# Side-chain choices in a minibinder against a hydrolase

The target was a hydrolase, an enzyme that uses water to cleave chemical bonds. The site considered here was a broad surface of helices, strands and loops, with both charged and hydrophobic side chains.

Target sequence, possibly a single domain of the protein: MTTNISEQFSVTSADAEGRDVLRDLYADWSQIMAATPDLTMRLFRSMFDEWHQPTVEPEGVTYREDAVGGVPGIWCLPEAAATSEVLLYTHGGGFAVGSASSHRKLAAHVAKALGAVSFVVDYRRAPEFQHPAQVEDGVAAFDALVASGIAPHNITTIGDSAGGNLAIAIALALKEQGKRGPGGVVAFSPWLDMENKGETLVTNNDTDALITPELLEGMIAGVLGGIVDPKTPLANPLHADFTGFPRLYVTAGSVESLLDNATRLEDRATAAGVDVTLSIGEGQQHVYPFLAGRSALVAEEFEKLAAWHRK

Starting minibinder, 72 residues: MSPYAAIYDFLANHSDDDEEVREDDERVREERERFERLAGESDIDFMPPGMTLPEYLQDLIRNGDGYRYRYR

Computed backbone of the complex, before any changes:
């Protein structure tokens, strides 16, 4: 039995009133960028430092600034965490914006759901530091966790957008070095394609409130510096060899421009024999897990992720 | 053009003539130098020598609950 058109296409929105506060934030940011042709990098970064605003502050979590392997960041410490389980969180922001501060609430929600601690890495950002600086920082943090008593299989590398790329690239770099990698990898709305060729950059252009081909082209220029080959596997994991890669959990919003990065990742990793879970959030924007604490869809997603983690 | 103008402007005009860019560069350099000075004593900066990371984190959870992160 079919109800009226609005009920038939009911959006699994961020809150019960059908309002997507993350989409609204992105629309506001896109309007500011369009209206401010002389936007400085400092202002650009200040804008993205507010990325945490859609995320509800999780209860029962404390935070500590620290440095792990010489890399600064923030510990997210849920009351009931198993402290031998670590989520090494690499934040999004096109390798150029975002910070441990903008992502600590999201990372804490995930840590709480999984019964683990998280370290959110303030890796060196582009354009001041280009590829492979970010991968070097992630590997240094990973190695320090291991040296400090965390078994590699009890580390999960996890990130969103560019940080989802980085979570994958850390595992690939460790494999390339002949080291034991993480027990699993999680990518929320990964941005992988440094060639900027995804089909959904075109087909979802009108529905993604933030991500455009033009924004990504600028971020590619920043992180690759016009010097690094955009097919380089540690910069563009869609060109990587996934043989022996850890189990992989991937999310993406159905209306985001980067949806094809997630589906192309799944295709490539599955073809290499990787245990891949892909979860597509219907009607959801880029990095919809930012709606943690207000979205039932995100709460359900984190329950699925927790079940995946315990296997 | 507009969504990526800041990144292109930074790359194209990364010089001492842009006061905002110079301030960002100096902050990054200072932060990097701080971390380089702190590196080498232990792999986790505030973890006491002789502790494992799980022990340290458990101690923080048990003893540090009145402590909250302040945004920098």
């Amino acid at each position: 039995m079919t109800t009226n058109i609005s009920e038939q296409f009911s959006v699994t929105s961020a809150d019960a009133e059908g309002r997507d506060v993350l989409r609204d934030l992105y629309a506001d940011w896109s309007q500011i960028m369009a209206a401010t042709p002389d936007l400085t990098m400092r202002l650009f970064r200040s804008m993205f430092d507010e990325w945490h605003q859609p995320t509800v502050e999780p209860e029962g979590v404390t935070y500590r600034e620290d440095a792990v392997g010489g890399v600064p960041g923030i510990w997210c410490l849920p009351e009931a965490a198993a402290t031998s389980e670590v989520l090494l969180y690499t934040h999004g922001g096109g390798f150029a914006v975002g910070s441990a501060s903008s992502h600590r609430k999201l990372a804490a929600h995930v840590a709480k759901a999984l019964g683990a601690v998280s370290f959110v890495v303030d890796y060196r950002r582009a354009p001041e530091f280009q590829h492979p600086a970010q991968v070097e920082d992630g590997v240094a943090a990973f190695d320090a966790l291991v040296a400090s008593g965390i078994a590699p299989h009890n580390i999960t590398t996890i990130g969103d957008s560019a940080g989802g790329n980085l979570a994958i690239a850390i595992a690939l770099a460790l494999k390339e070095q002949g080291k034991r990698g993480p027990g699993g990898v999680v990518a929320f709305s990964p941005w992988l394609d440094m060639e900027n060729k995804g089909e959904t950059l075109v087909t979802n252009n009108d529905t993604d409130a933030l991500i455009t081909p033009e924004l990504l082209e600028g971020m590619i220029a920043g992180v690759l510096g016009g010097i690094v080959d955009p097919k380089t596997p540690l910069a563009n994991p869609l060109h990587a060899d996934f043989t022996g890669f850890p189990r992989l959990y991937v999310t993406a919003g159905s209306v985001e421009s980067l949806l094809d990065n997630a589906t192309r990742l799944e295709d490539r990793a599955t073809a290499a024999g990787v245990d891949v879970t892909l979860s597509i959030g219907e009607g959801q924007q880029h990095v919809y897990p930012f709606l943690a604490g207000r979205s039932a869809l995100v709460a359900e997603e984190f329950e699925k992720l927790a079940a995946w983690h315990r296997k | 053009m507009s969504p990526y103008a800041a990144i292109y402007d930074f790359l194209a005009n990364h010089s001492d003539d842009d006061e905002e860019v110079r301030e960002d560069d100096e902050r990054v350099r200072e932060e990097r130098e701080r971390f380089e000075r702190l590196a080498g004593e232990s792999d986790i900066d505030f973890m006491p020598p002789g502790m494992t990371l799980p022990e340290y984190l458990q101690d923080l959870i048990r003893n540090g609950d009145g402590y909250r992160y302040r945004y920098r």

All structures were computed, and each effect was judged from a model's assessment of the interface, with nothing measured in a laboratory. Each candidate was made from the current lead, meaning the best design so far, and compared with it. The first lead was the starting design, which had no reliable placement on the target.

## The binder's helices and loops

Asp43Gly, in the loop between binder helices 2 and 3, left predicted binding about the same. It removed a negative charge and allowed more backbone flexibility, but neither version could be placed with confidence, so there were no contacts to compare. The starting design remained the lead.

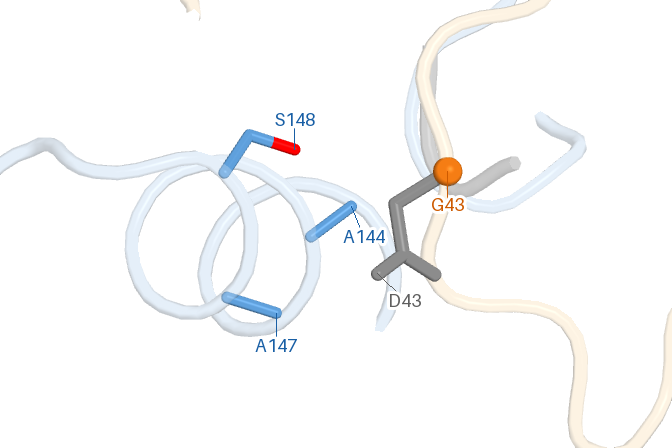
Asp43Gly near target Ala144, Ala147 and Ser148, with the old side chain in gray, the new residue in orange and target residues in blue. Throughout, dashed lines are the polar contacts of just the one model drawn; the description keeps to bonds found in a majority of the models.

Pro3Ser + Tyr8Arg + Tyr67Asp was predicted to bind about as well as the lead. The first two substitutions made helix 1 more polar, and the third replaced an aromatic ring with an acid in the binder's tail. The complex stayed uncertain, and none was kept.

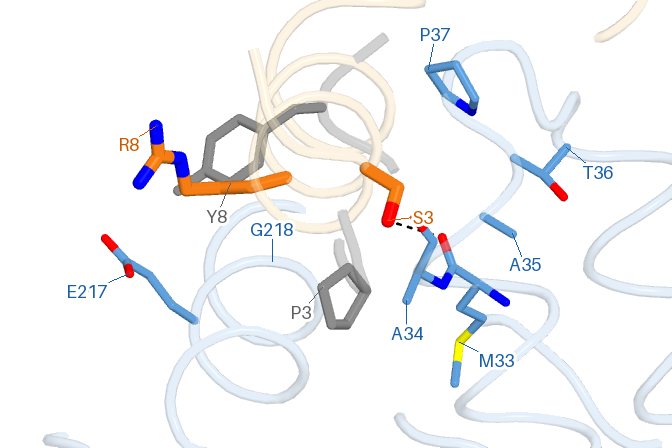
Tyr8Arg and Pro3Ser, with target Met33 through Pro37, Glu217 and Gly218.

Tyr4His + Leu11Phe + Glu20Asp made no appreciable difference to predicted binding. This candidate exchanged one ring for another and enlarged a hydrophobic side chain in helix 1, while shortening an acid in helix 2. No dependable binding mode emerged, and the lead was unchanged.

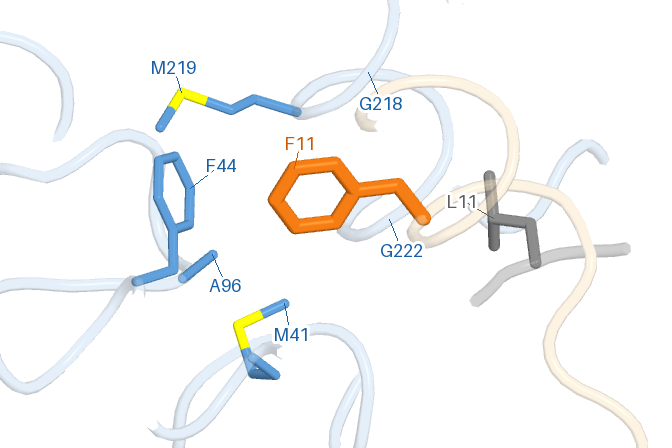
Leu11Phe among target Met41, Phe44, Gly218 and Met219, with the old binder laid onto the new pose.

With Asp24Glu, in helix 2, predicted binding was essentially level. Glutamate kept the negative charge and extended it by one methylene group, but the model was too uncertain to assign it a partner. The candidate was set aside.

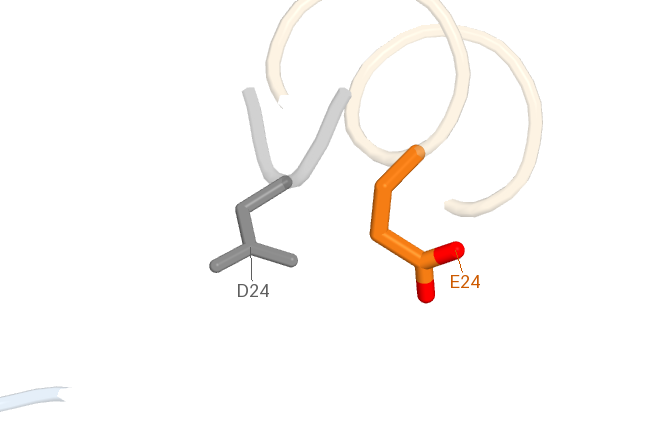
Asp24Glu, with the old binder laid onto the new pose and no target residue near enough to draw.

Tyr67Trp also had little effect on predicted binding. A larger aromatic ring in the tail left the binder's placement unresolved, and tyrosine was retained.

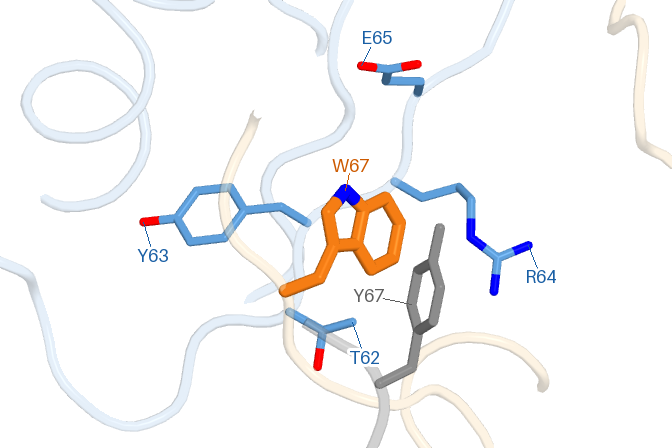
Tyr67Trp beside target Thr62, Tyr63, Arg64 and Glu65, with the old binder superimposed on the new pose.

## The faces of helices 2 and 3

Asp25Arg, in helix 2, was predicted to bind better and became the current lead. The binder now had a credible position, in which Arg25 hydrogen-bonded to the backbone of target Glu128 and lay against that residue and target Phe129. Arginine plausibly suited this loop because it offered a long packing surface, hydrogen-bond donors and a positive charge near an acid. Aspartate offered none of these, although its own contacts could not be established.

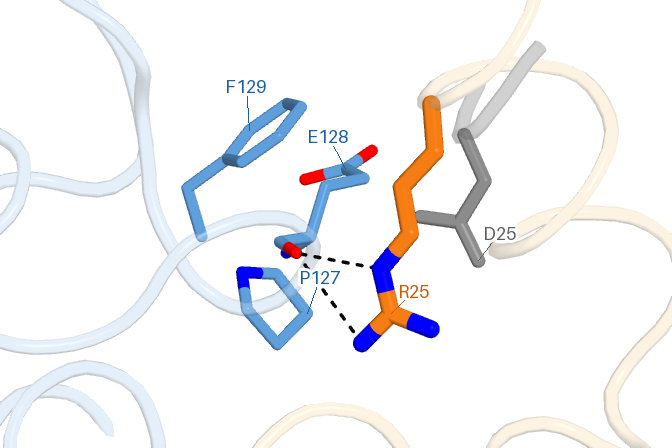
Asp25Arg with target Pro127, Glu128 and Phe129, the old binder overlaid on the new pose.

Pro54Ile, in helix 3, was predicted to bind worse. The proline had nestled against target Thr83, Ser84 and Ile150, and its backbone had hydrogen-bonded to Thr83. With isoleucine, the complex could no longer be modelled reliably. Proline's compact ring restricts the backbone, so it may have set a local shape that a branched side chain could not reproduce. Proline stayed.

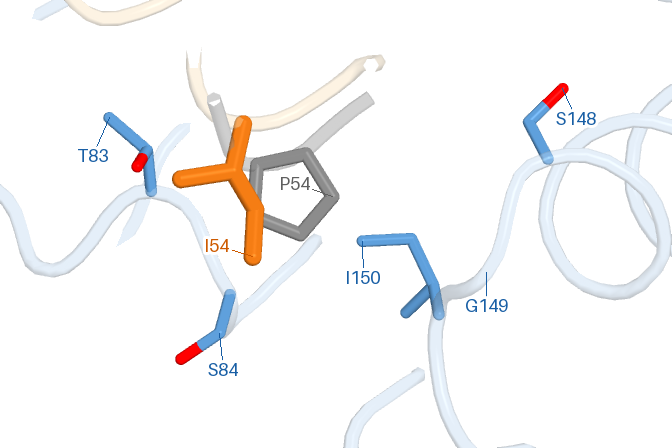
Pro54Ile near target Thr83, Ser84, Ser148 and Ile150.

Asp24Glu, this time on the lead carrying Arg25, was predicted to bind far better and was carried forward. The aspartate had touched target Glu128, bringing two negative charges close together. Glutamate kept the packing without that close approach of charges and formed a salt bridge with target Arg125, probably thanks to its extra reach. Elsewhere, binder Ile7, Glu31 and Phe35 gained contacts with target Met41, Pro72 and Asp66, respectively, while binder His14 lost one with target Gln130.

The same substitution had been neutral in the starting design. A reasonable inference is that the longer acid mattered only once helix 2 had a settled position.

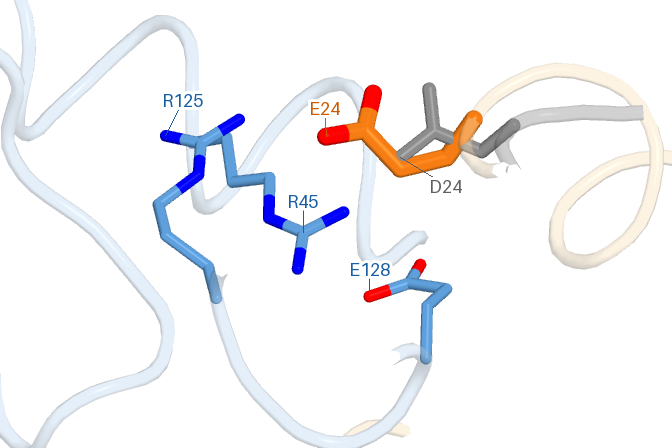
Asp24Glu with target Arg45, Arg125 and Glu128.

Leu57Ser, in helix 3, worsened predicted binding and was dropped. Leucine had rested against target Trp75 and Thr83, whereas serine reached only Thr83. A small polar group was probably a poor replacement for hydrophobic cover on the tryptophan ring. More distant contacts also disappeared, including a backbone hydrogen bond between binder Tyr67 and target Tyr63.

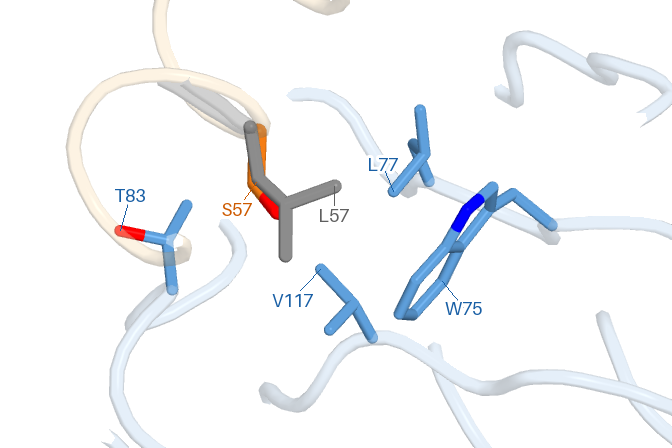
Leu57Ser among target Trp75, Leu77, Thr83 and Val117.

The candidate with Arg27Asp, in helix 2, was predicted to bind worse. The arginine had sat close to target Arg125, so reversing its charge might have looked helpful, but aspartate found no stable partner. Binder Glu24 also came close to the like charge of target Glu128, and helix 1 exchanged several contacts, with binder Leu11 losing target Pro127. These wider shifts may have outweighed any relief from repulsion. The lead kept Arg27.

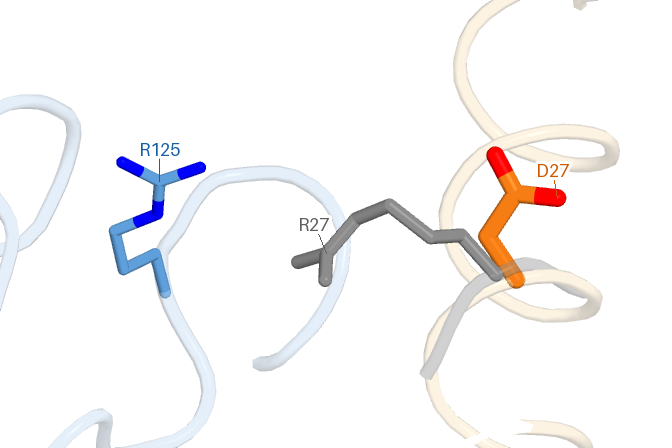
Arg27Asp beside target Arg125.

## The binder's loops and the helices beside them

Asp43Gly, now alongside Glu24 and Arg25, was predicted to bind better and joined the lead. Local contacts did not explain this. The aspartate had touched target Ala144 and shared a backbone hydrogen bond with target Gly69, while glycine made no lasting contact.

In helix 1, however, binder Ile7, Tyr8 and Phe10 gained packing against target Met33, Ala221 and Leu39, respectively, as some other contacts of that helix were lost. A more flexible loop may have let the binder settle differently, a benefit not seen in the starting design.

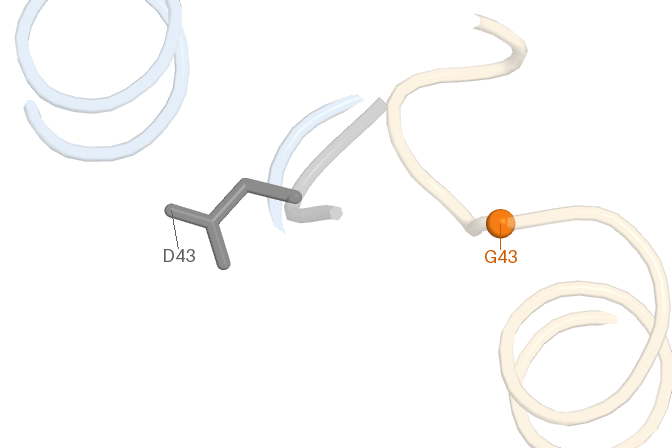
Asp43Gly, with the old binder superimposed on the new pose and no target residue within drawing distance.

His14Asn + Ile44Tyr + Asp45Ala improved predicted binding, and all three loop substitutions entered the current lead. Where isoleucine had only grazed target Asp66 and Ala67, Tyr44 packed against target Val68 and Ser148 and hydrogen-bonded to Ser148 and the backbone of target Ala144. Binder Asp45 had lacked a steady partner, whereas the backbone of Ala45 hydrogen-bonded to target Asp66. Binder Asn14 kept the histidine's contact with target Pro127 but gave up those with target Gln130 and Gly222, including a hydrogen bond.

Helix 2 also gained, with salt bridges from binder Glu23 and Glu24 to target Arg42 and Arg125, respectively. Tyrosine's ring and hydroxyl offered a plausible explanation, as did removing an acid near target Asp66, but no substitution was tested alone and none could take sole credit.

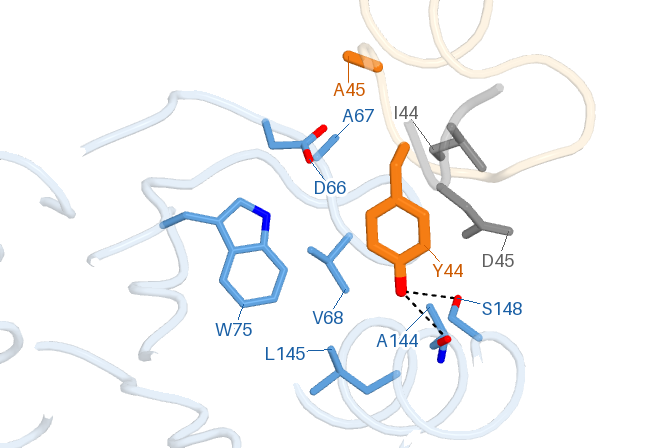
Ile44Tyr and Asp45Ala with target Asp66, Ala67, Val68, Ala144 and Ser148.

Leu53Asn, in helix 3, was predicted to bind worse and was not kept. Leucine had touched target Trp75, Ser148 and Ile150. Asparagine retained the latter two and added a backbone hydrogen bond to Ser148, but lost the tryptophan. The nearby binder loop gained backbone hydrogen bonds too, although Tyr44 lost its bond to target Ala144. As at binder position 57, the result suggested that hydrophobic contact with target Trp75 was hard to replace.

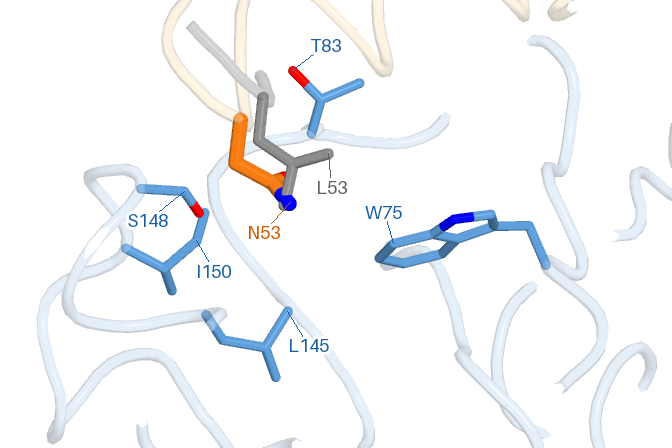
Leu53Asn near target Trp75, Leu145, Ser148 and Ile150.

Glu31Arg, in helix 2, left predicted binding about where it was. Both side chains touched target Pro72, and arginine added salt bridges to target Glu65 and Asp122. Those additions brought no clear advantage, perhaps because exposed ion pairs must repay the cost of shedding water and fixing a flexible side chain. The lead retained Glu31.

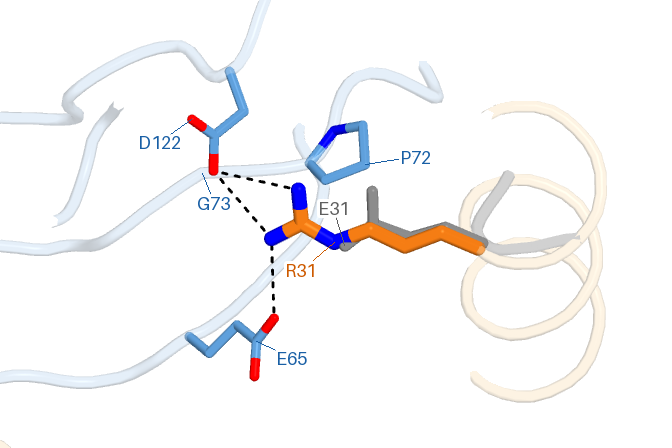
Glu31Arg with target Glu65, Pro72, Gly73 and Asp122.

## The interface as a whole

The best design in the series carried His14Asn + Asp24Glu + Asp25Arg + Asp43Gly + Ile44Tyr + Asp45Ala. It was predicted to bind far better than the starting design, with a confidently modelled interface.

Its sequence: MSPYAAIYDFLANNSDDDEEVREERERVREERERFERLAGESGYAFMPPGMTLPEYLQDLIRNGDGYRYRYR

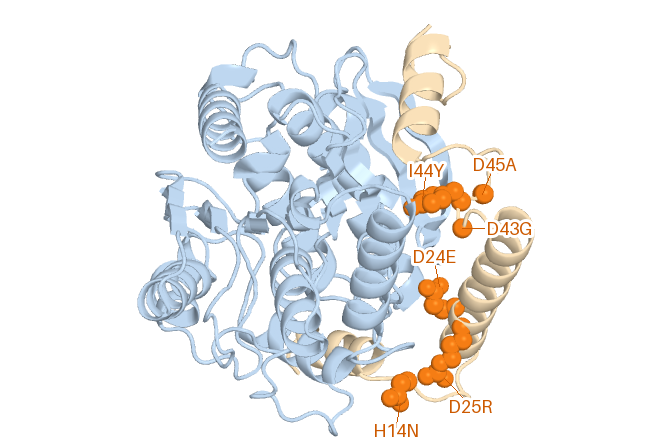
The whole final complex, with the target in pale blue, the binder in pale orange and side chains that differ from the start as orange spheres.

On binder helix 2, the predictions favored charged side chains with reach: arginine at 25 against target Glu128 and Phe129 and, with that in place, glutamate at 24 for target Arg125. On helix 3, they favored proline at 54 and hydrophobic leucines at 53 and 57 against target Trp75. In the binder's loops, they favored glycine at 43 once helix 2 was positioned, and Asn14, Tyr44 and Ala45 as a set. Binder Ile7, Phe10 and Leu11 also covered a hydrophobic patch around target Phe44, though none was tested on its own.

The predictions disfavored small polar replacements for the helix 3 leucines, isoleucine at binder position 54 and aspartate at 27, and they gave no clear reward for extra salt bridges at 31.